# Reading a nanobody interface with a cupin protein

The target is a cupin type-2 domain-containing protein from Burkholderiales: MSLPHLASGQIASVLPLGARLDQTATQALFKEGPLEVMRLVLKAGKHVPPHAVDGPMTVQCLEGEVRVRVDGSERQLHQGDLLYLGPCVRYDVTAVSDASVLVTMVLPGSR

The starting binder is a 124-residue nanobody: EVQLLESGGGEVQPGGSLRLSCAASGFTFSDYSMSWYRQAPGKQREWVSRIKTAGSTDYAESVKGRFTISRDNAKNTLYLQMSSLRAEDTAVYYCAKSIGRSGYPEFPELIDVWGQGTLVTVKP

A model of the two together, with the target as the first chain:
């Protein structure tokens, strides 16, 4: 079952889910042309394996703590931190605590 | 109606090979990253592999080097070539279409449509 996407002009809150984190699933917020935005919900210890997005992207930590490895170099993101990754950069993500992150991707070559 | 129809499952000895196919219809297949997931008895459904629209691929560590995902956009078909099969590969394998074009790995919640699955059994 697809989750509802935002229509142009509609507002979604990306405030921390807090206690609702246990009850909330990972969700695509919208997709429009090359742009895709999603909220990932990560239980502590969840590992998203190394992969790359073909266009530029950001990972914004909305709550909790995640570790992001880029080219063997680690950095931690806390609430409010934004990480920019250029096209085709390989990275992985590990949730250090229960967390949610906002992922924004621009996918080149989309029609 | 979007449909995904898997085939090619069966029984195989350890070390053997199988090729799974997934026939897709009801959407513009070439516009989407496509994935395989699998579910062993008593376990949660887990991501296996993804192929992006331009053909680049990603694999779960447990299958890297043994499985190859591919697609034929002219035939609207997704493939998974499995080799060097092990007992732990026994599972129902699912073809999956993501909500968005990216097919972001690991999150079954981002899957729009699942196939009905095809059983792969690797005998002990």
């Amino acid at each position: 079952m697809s989750l509802p996407h935002l229509a142009s002009g509609q507002i979604a809150s990306v405030l921390p889910l807090g206690a609702r984190l246990d009850q909330t699933a990972t969700q695509a917020l919208f997709k429009e042309g090359p742009l895709e935005v999603m909220r990932l919900v990560l239980k502590a210890g969840k590992h998203v394996p190394p992969h790359a997005v073909d266009g530029p992207m950001t990972v914004q930590c909305l709550e909790g703590e995640v570790r992001v490895r880029v080219d063997g170099s680690e950095r931690q993101l806390h609430q409010g931190d934004l990480l920019y990754l250029g096209p085709c950069v390989r990275y992985d993500v590990t949730a250090v605590s229960d967390a949610s992150v906002l992922v924004t991707m621009v996918l080149p070559g989309s029609r | 109606e979007v449909q995904l129809l898997e085939s090619g499952g069966g029984e195989v000895q350890p070390g053997g090979s199988l090729r799974l196919s997934c026939a897709a219809s009801g959407f513009t297949f070439s516009d989407y990253s496509m994935s395989w997931y699998r579910q062993a008895p008593g376990k949660q459904r887990e991501w296996v592999s993804r192929i992006k629209t331009a053909g680049s691929t990603d694999y779960a560590e447990s299958v890297k080097g043994r499985f190859t995902i591919s697609r034929d956009n002219a035939k609207n078909t997704l493939y998974l070539q499995m080799s060097s099969l092990r007992a732990e590969d026994t599972a129902v394998y699912y073809c999956a279409k993501s909500i968005g074009r990216s097919g972001y790995p690991e999150f079954p919640e981002l899957i729009d449509v699942w196939g009905q699955g095809t059983l792969v059994t690797v005998k002990p």

Numbering runs sequentially along each chain, without an antibody scheme. The target site combines nonpolar strand residues (Met38, Leu40, Val48), charged ones (Lys31, Glu36), a loop from Pro49 to Asp54, and both ends of the chain. The nanobody meets it mainly through its CDR2 and CDR3 loops.

All structures and outcomes here are computed predictions, unverified by experiment. Each mutant is built on and compared with the best design so far, called the working design.

## 1. Positions 52 and 105

We change lysine 52 to isoleucine and proline 105 to alanine. The lysine salt-bridges target Asp54 and hydrogen-bonds to the Ala52 backbone; the proline rests on target His51. Under this mutant, interaction is predicted to be essentially unaffected, and the working design stays. Ile52 meets target His51, Ala105 loses contact, and new hydrogen bonds elsewhere may offset the losses.

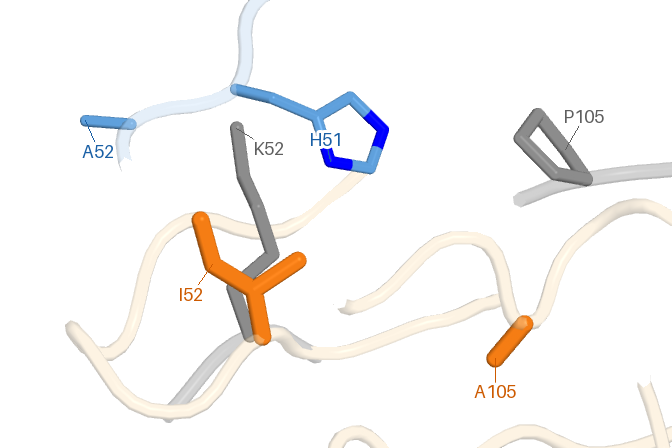
Lysine 52 to isoleucine and proline 105 to alanine near target His51 and Ala52, with the old binder overlaid on the new pose (old side chains gray, new orange, target blue). Dashes in these pictures mark polar contacts in a single prediction; the discussion ignores those that don't recur across predictions.

## 2. Positions 101 and 112

Arginine 101 to glutamate accompanies aspartate 112 to asparagine. The arginine hydrogen-bonds to target Glu36, Ser110 and Arg111; the aspartate has no stable partner. For predicted binding, the pair is very harmful. No reliable complex emerges, possibly because Glu101 repels target Glu36.

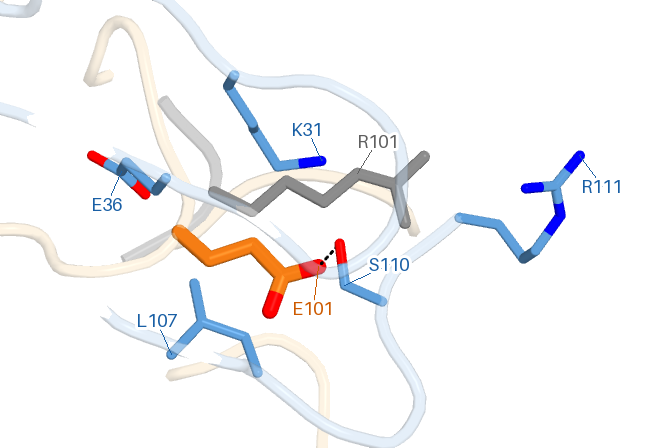
Arginine 101 to glutamate near target Glu36, Ser110 and Arg111.

## 3. Position 52

Lysine 52 to leucine replaces the partner of target Asp54 and Ala52. In this model, the binder appears better at binding, and the mutant becomes the working design. Leu52 lies against target Val53, while binder Arg101 trades target Ser110 for Leu107. The nonpolar contact may outweigh a salt bridge that must compete with water.

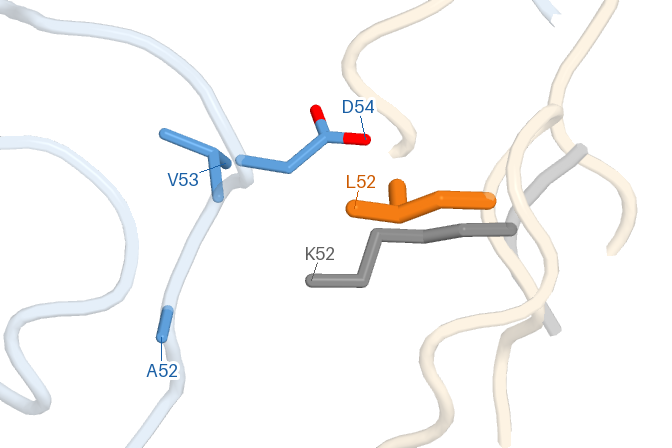
Lysine 52 to leucine beside target Ala52, Val53 and Asp54.

## 4. Positions 50 and 54

We change arginine 50 to leucine and alanine 54 to histidine. The arginine contacts target His51 and the Ala52 backbone; the alanine grazes target Asp54. Interaction is predicted to be strongly disfavoured. His54 reaches target Asp54 and Gly109, but Leu50 disengages, and binder Trp47 and Asp58 lose packing. A looser hold around target His51 may be responsible.

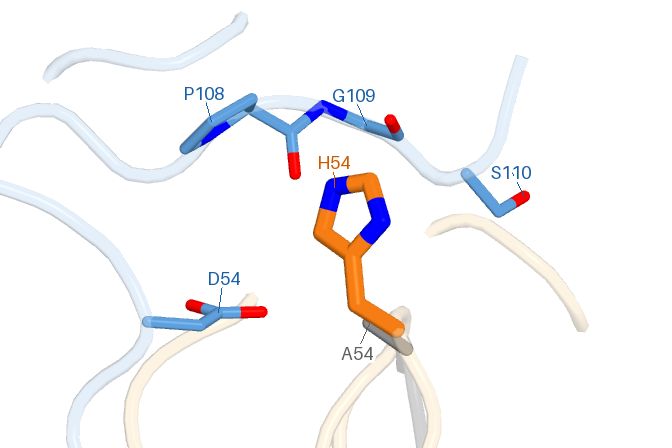
Alanine 54 to histidine near target Asp54 and Gly109.

## 5. Positions 50, 99 and 102

This mutant combines arginine 50 to glutamine, isoleucine 99 to aspartate and serine 102 to asparagine. On the target, the arginine touches His51 and Ala52, the isoleucine Ala28, and the serine Glu36 and Met105. For predicted binding, the combination is beneficial, and all three substitutions are carried forward.

Asp99 salt-bridges target Lys31 and hydrogen-bonds to Ser2 and His5. Asn102 bonds through its backbone to target Lys31 and Glu36, while Gln50 only brushes target His51. The new charge pair plausibly helps, though this mutant cannot apportion credit.

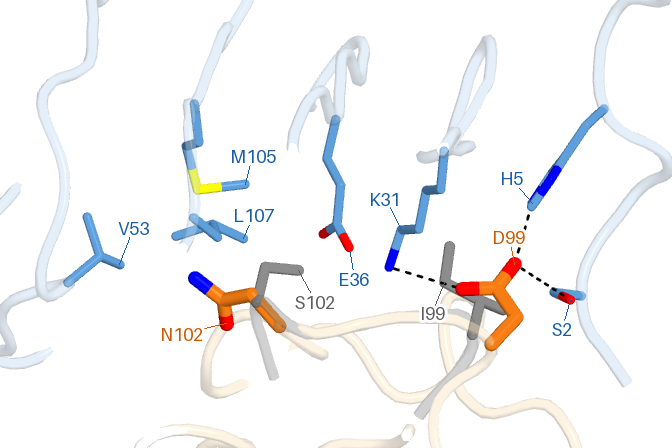
Serine 102 to asparagine and isoleucine 99 to aspartate near target Ser2, His5, Lys31 and Glu36.

## 6. Positions 58 and 102

Aspartate 58 to glycine joins asparagine 102 to valine. The aspartate salt-bridges target Arg90 and contacts His51 and Ala52; the asparagine meets target Lys31, Glu36 and Met105. In this model, the binder appears far worse at binding. Its placement becomes uncertain, perhaps through loss of the aspartate's anchoring.

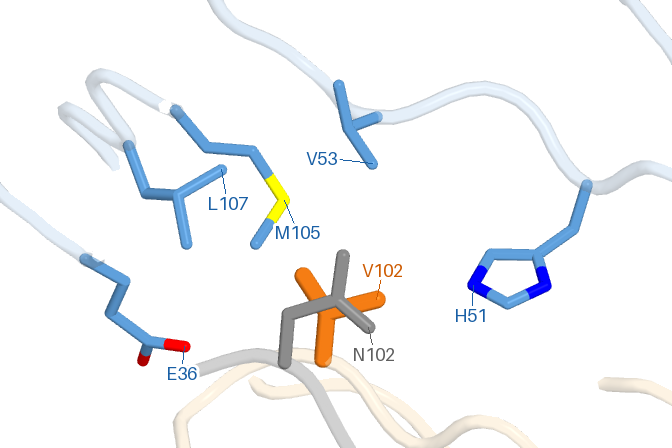
Asparagine 102 to valine near target Glu36 and Met105.

## 7. Positions 99, 104 and 110

We change aspartate 99 to leucine, tyrosine 104 to arginine and leucine 110 to isoleucine. On the target, the aspartate pairs with Lys31, the tyrosine covers Met38 and Leu40 and bonds to Tyr91, and the leucine lies along Thr26 to Ala28. Interaction is expected to be strongly disfavoured. No dependable structure results; removing a salt bridge and putting charge on a nonpolar patch could both contribute.

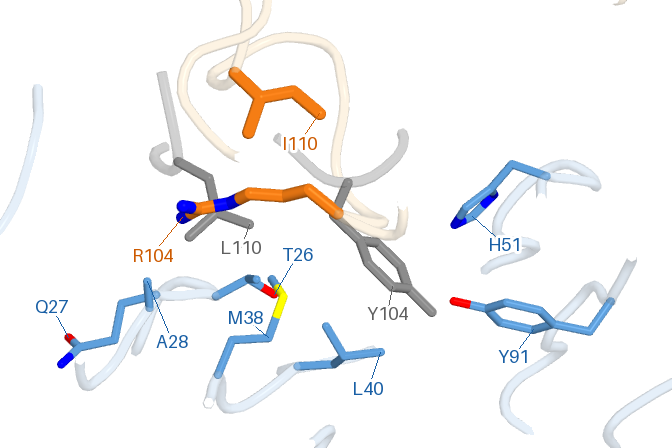
Tyrosine 104 to arginine and leucine 110 to isoleucine near target Thr26, Met38, Leu40 and Tyr91.

## 8. Positions 53 and 105

Threonine 53 to lysine accompanies proline 105 to aspartate. The threonine bonds to the target's Pro108 backbone, and the proline sits against target Pro49 and His51. For computed binding, the pair is very harmful. The model finds no convincing arrangement, so these close contacts may tolerate charge poorly.

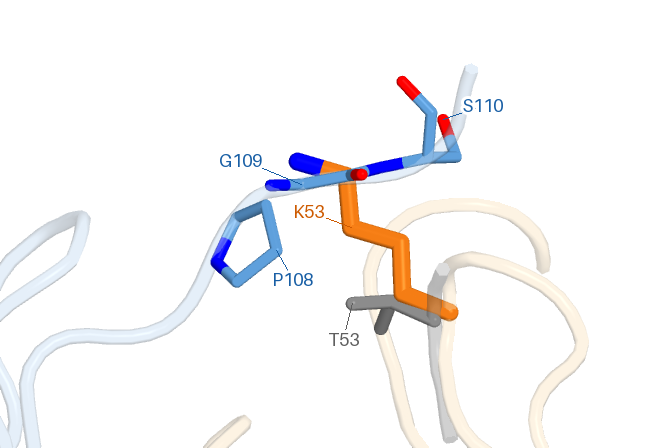
Threonine 53 to lysine, overlaid on the earlier pose, near target Pro108, Gly109 and Ser110.

## 9. Positions 52, 102 and 107

We combine leucine 52 to valine, asparagine 102 to phenylalanine and phenylalanine 107 to histidine. On the target, the leucine touches Val53, the asparagine Lys31 and Glu36, and the phenylalanine Leu40, Leu42 and Val48. The modelled binder appears much worse at binding. It cannot be placed reliably; crowding at 102 and added polarity at 107 are possible causes.

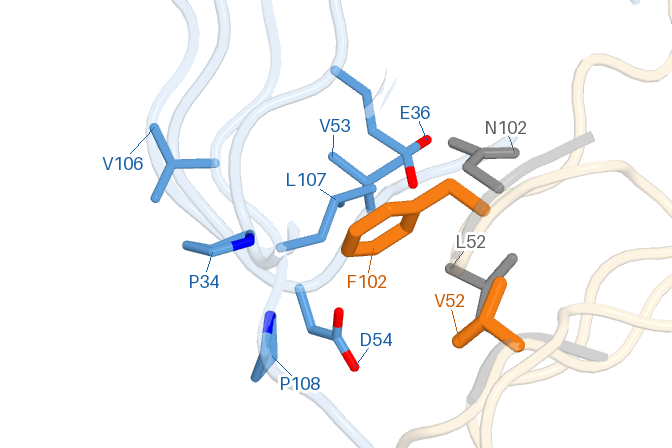
Asparagine 102 to phenylalanine and leucine 52 to valine, overlaid on the earlier pose, near target Glu36, Val53 and Leu107.

## 10. Positions 99, 104 and 109

The substitutions are aspartate 99 to leucine, tyrosine 104 to leucine and glutamate 109 to valine. The old residues contact target Lys31, the Met38 patch and Thr26, respectively. Interaction is predicted to be strongly disfavoured. Without a trustworthy complex, the missing charge at 99 is only one suspect.

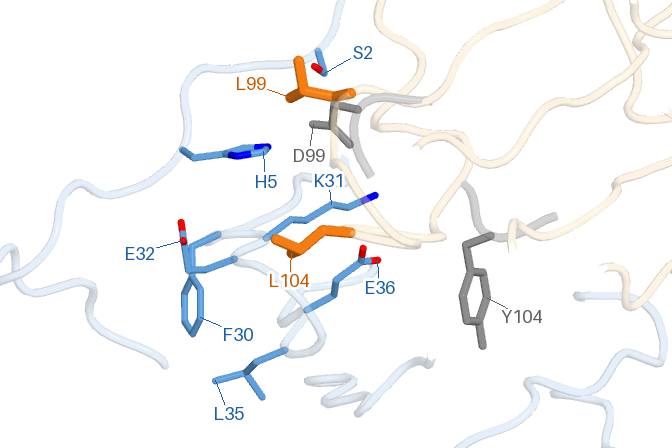
Tyrosine 104 to leucine and aspartate 99 to leucine, overlaid on the earlier pose, with target His5, Lys31 and Glu36.

## 11. Position 50

Glutamine 50 to arginine restores the starting residue where glutamine just grazes target His51. For predicted binding, this is very harmful. Arg50 contacts target His51 and bonds to the Ala52 backbone, while binder Asp58 loses its own bond to that backbone. The two may compete, which suggests that glutamine helps by leaving room.

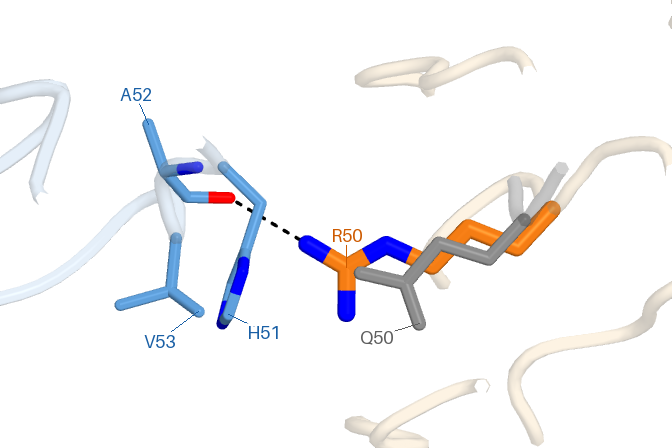
Glutamine 50 to arginine beside target His51, Ala52 and Val53.

## 12. Positions 54, 99 and 105

We change alanine 54 to serine, aspartate 99 to arginine and proline 105 to glycine. On the target, the alanine skims Asp54 and the C-terminal tail, the aspartate pairs with Lys31, and the proline meets Pro49 and His51. In this model, binding appears far worse. No clear binding mode emerges; repulsion between Arg99 and target Lys31 may contribute.

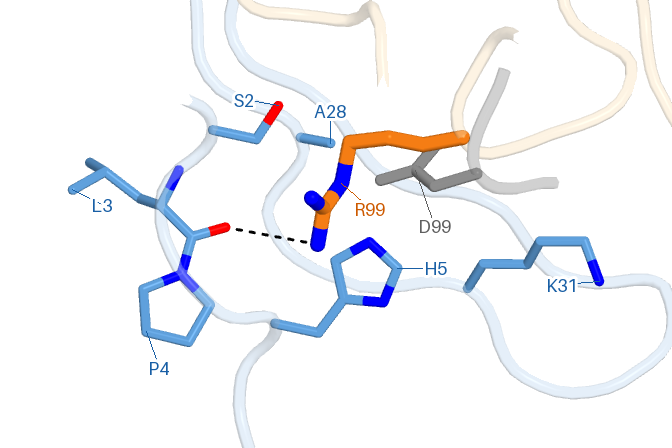
Aspartate 99 to arginine near target Ser2, His5 and Lys31.

## 13. Positions 99 and 104

Aspartate 99 to phenylalanine accompanies tyrosine 104 to phenylalanine. The aspartate bonds to target Ser2, His5 and Lys31, and the tyrosine to target Tyr91. Interaction is predicted to be disfavoured. Phe99 spreads across target His5, Ala28, Lys31, Glu36 and Met38, and Phe104 touches target Met38 and Met105. This packing apparently cannot repay the lost polar bonds and CDR2 contacts.

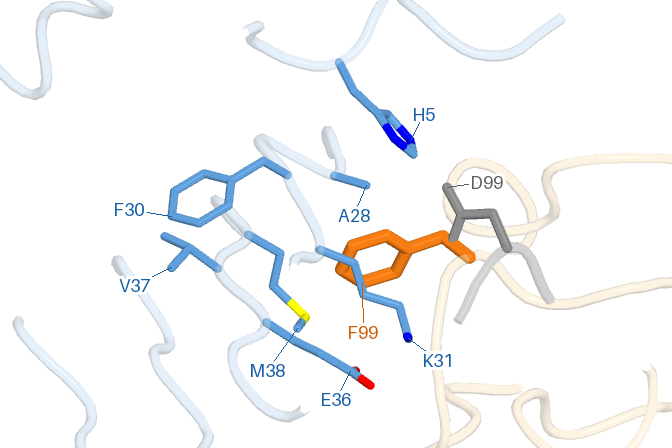
Aspartate 99 to phenylalanine among target His5, Ala28, Lys31 and Met38.

## 14. Position 99

Aspartate 99 to glutamate lengthens the partner of target Ser2, His5 and Lys31 by one carbon. For modelled binding, this is very harmful. Glu99 keeps only a hydrogen bond to target His5, and binder Thr53, Ser56 and Asp58 lose hydrogen bonds. Since the charge is unchanged, reach probably matters.

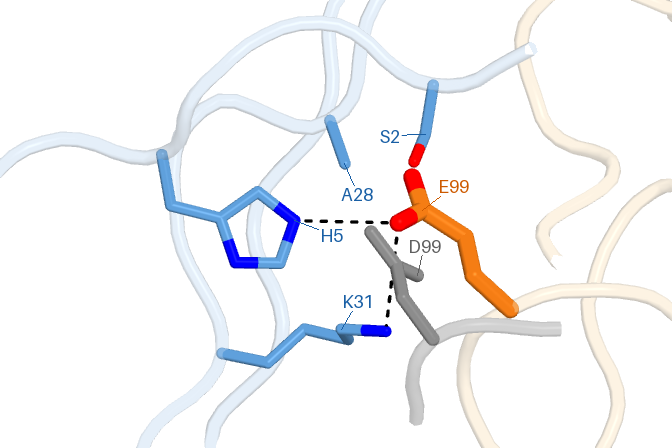
Aspartate 99 to glutamate near target Ser2, His5 and Lys31.

## 15. Positions 53 and 100

We change threonine 53 to leucine and glycine 100 to histidine. The threonine bonds to target Pro108; the glycine lightly touches target Lys31 and Glu36. In this model, the binder appears far worse at binding. Leu53 loses contact, His100 presses against target Ala28, Glu36 and Met38, and the binder shifts, perhaps to accommodate the ring.

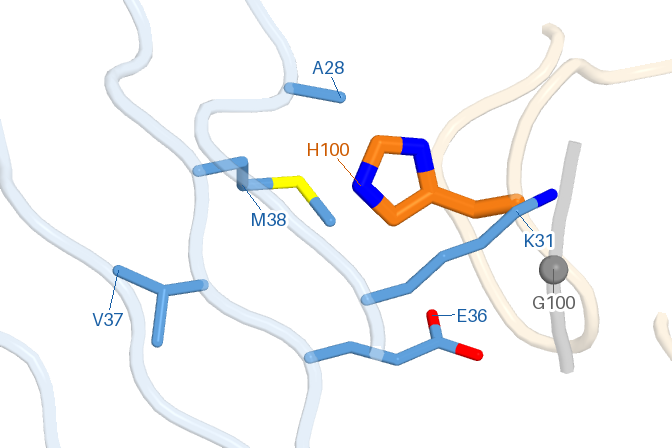
Glycine 100 to histidine near target Ala28, Glu36 and Met38.

## 16. Positions 100, 102 and 105

This mutant combines glycine 100 to phenylalanine, asparagine 102 to serine and proline 105 to alanine. The glycine and asparagine adjoin target Lys31 and Glu36, and the proline target Pro49 and His51. Interaction is expected to be strongly disfavoured. Ser102 bonds to target Glu36 and Ala105 disengages. Phe100 packs widely, including on target Phe30 and Lys31, but binder Thr53, Asp99 and Arg101 lose contacts, suggesting that its bulk displaces them.

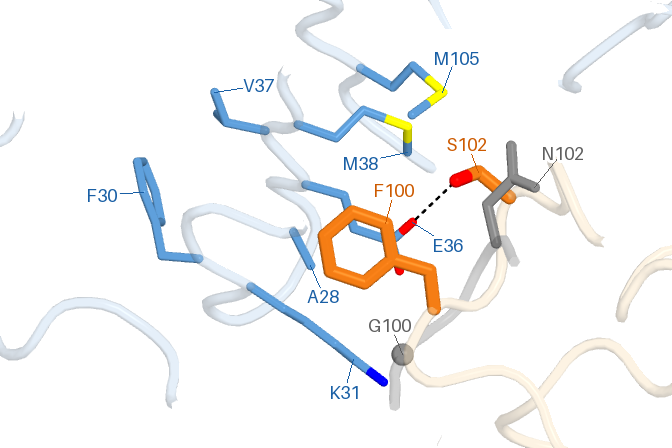
Asparagine 102 to serine and glycine 100 to phenylalanine near target Phe30, Lys31 and Glu36.

## 17. Positions 102 and 104

Asparagine 102 to serine joins tyrosine 104 to valine. The asparagine's backbone bonds to target Lys31 and Glu36; the tyrosine spans target Met38, Leu40, Val48, His51 and Val103 and bonds to Tyr91. For predicted binding, the pair is beneficial, and it enters the working design.

The Ser102 side chain bonds to target Lys31 and Glu36, while Val104 touches only target Met38. The serine's bonds may help, but the contacts do not explain why losing so much packing is tolerated.

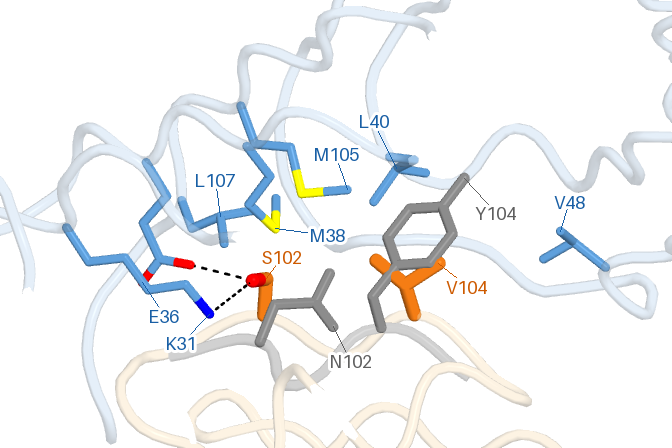
Asparagine 102 to serine and tyrosine 104 to valine near target Lys31, Glu36 and Met38.

## 18. Positions 54, 99 and 104

We change alanine 54 to serine, aspartate 99 to glutamate and valine 104 to tyrosine. On the target, the alanine skims Asp54, the aspartate engages His5 and Lys31, and the valine touches Met38. In this model, binding appears far worse. Ser54 bonds to target Asp54 and Tyr104 to target Tyr91, but Glu99 touches target Lys31 without a salt bridge. That loss echoes mutant 14 and may again contribute.

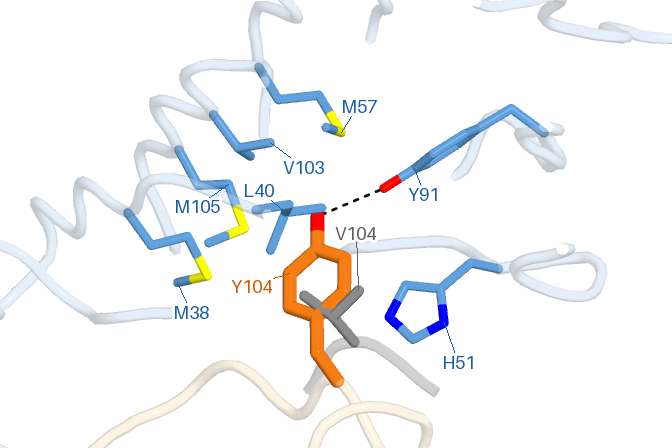
Valine 104 to tyrosine among target Met38, Leu40, His51 and Tyr91.

## What the target wants from a binder

Mutant 17 is the best overall, predicted to bind far better than the start: EVQLLESGGGEVQPGGSLRLSCAASGFTFSDYSMSWYRQAPGKQREWVSQILTAGSTDYAESVKGRFTISRDNAKNTLYLQMSSLRAEDTAVYYCAKSDGRSGVPEFPELIDVWGQGTLVTVKP

It carries Gln50, Leu52, Asp99 and Val104, with position 102 back at its original serine.

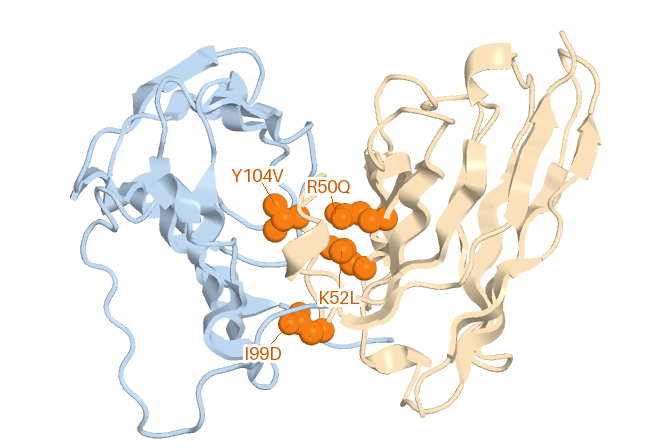
The final complex, with the target pale blue, the binder pale orange and side chains that differ from the start as orange spheres.

Single substitutions give the firmest lessons. The predictions favour leucine at 52 against target Val53, glutamine over arginine at 50, and aspartate over glutamate at 99 beside target Lys31 and His5. Ser102 and Val104 are supported only as a pair.

The remaining preferences rest on contacts and combined substitutions. In CDR2, the predictions favour a small hydrogen-bonding residue at 53 for the target's Pro108 backbone and an acid at 58 for target Arg90. In CDR3, they favour Arg101 along the target's tail and nonpolar Phe107 and Leu110 on its strands. They argue against bulk at 100, reversed charges at 99 or 101, and charge on the nonpolar patch. Above all, they favour side chains that preserve the contacts around them, since local gains often come with losses elsewhere.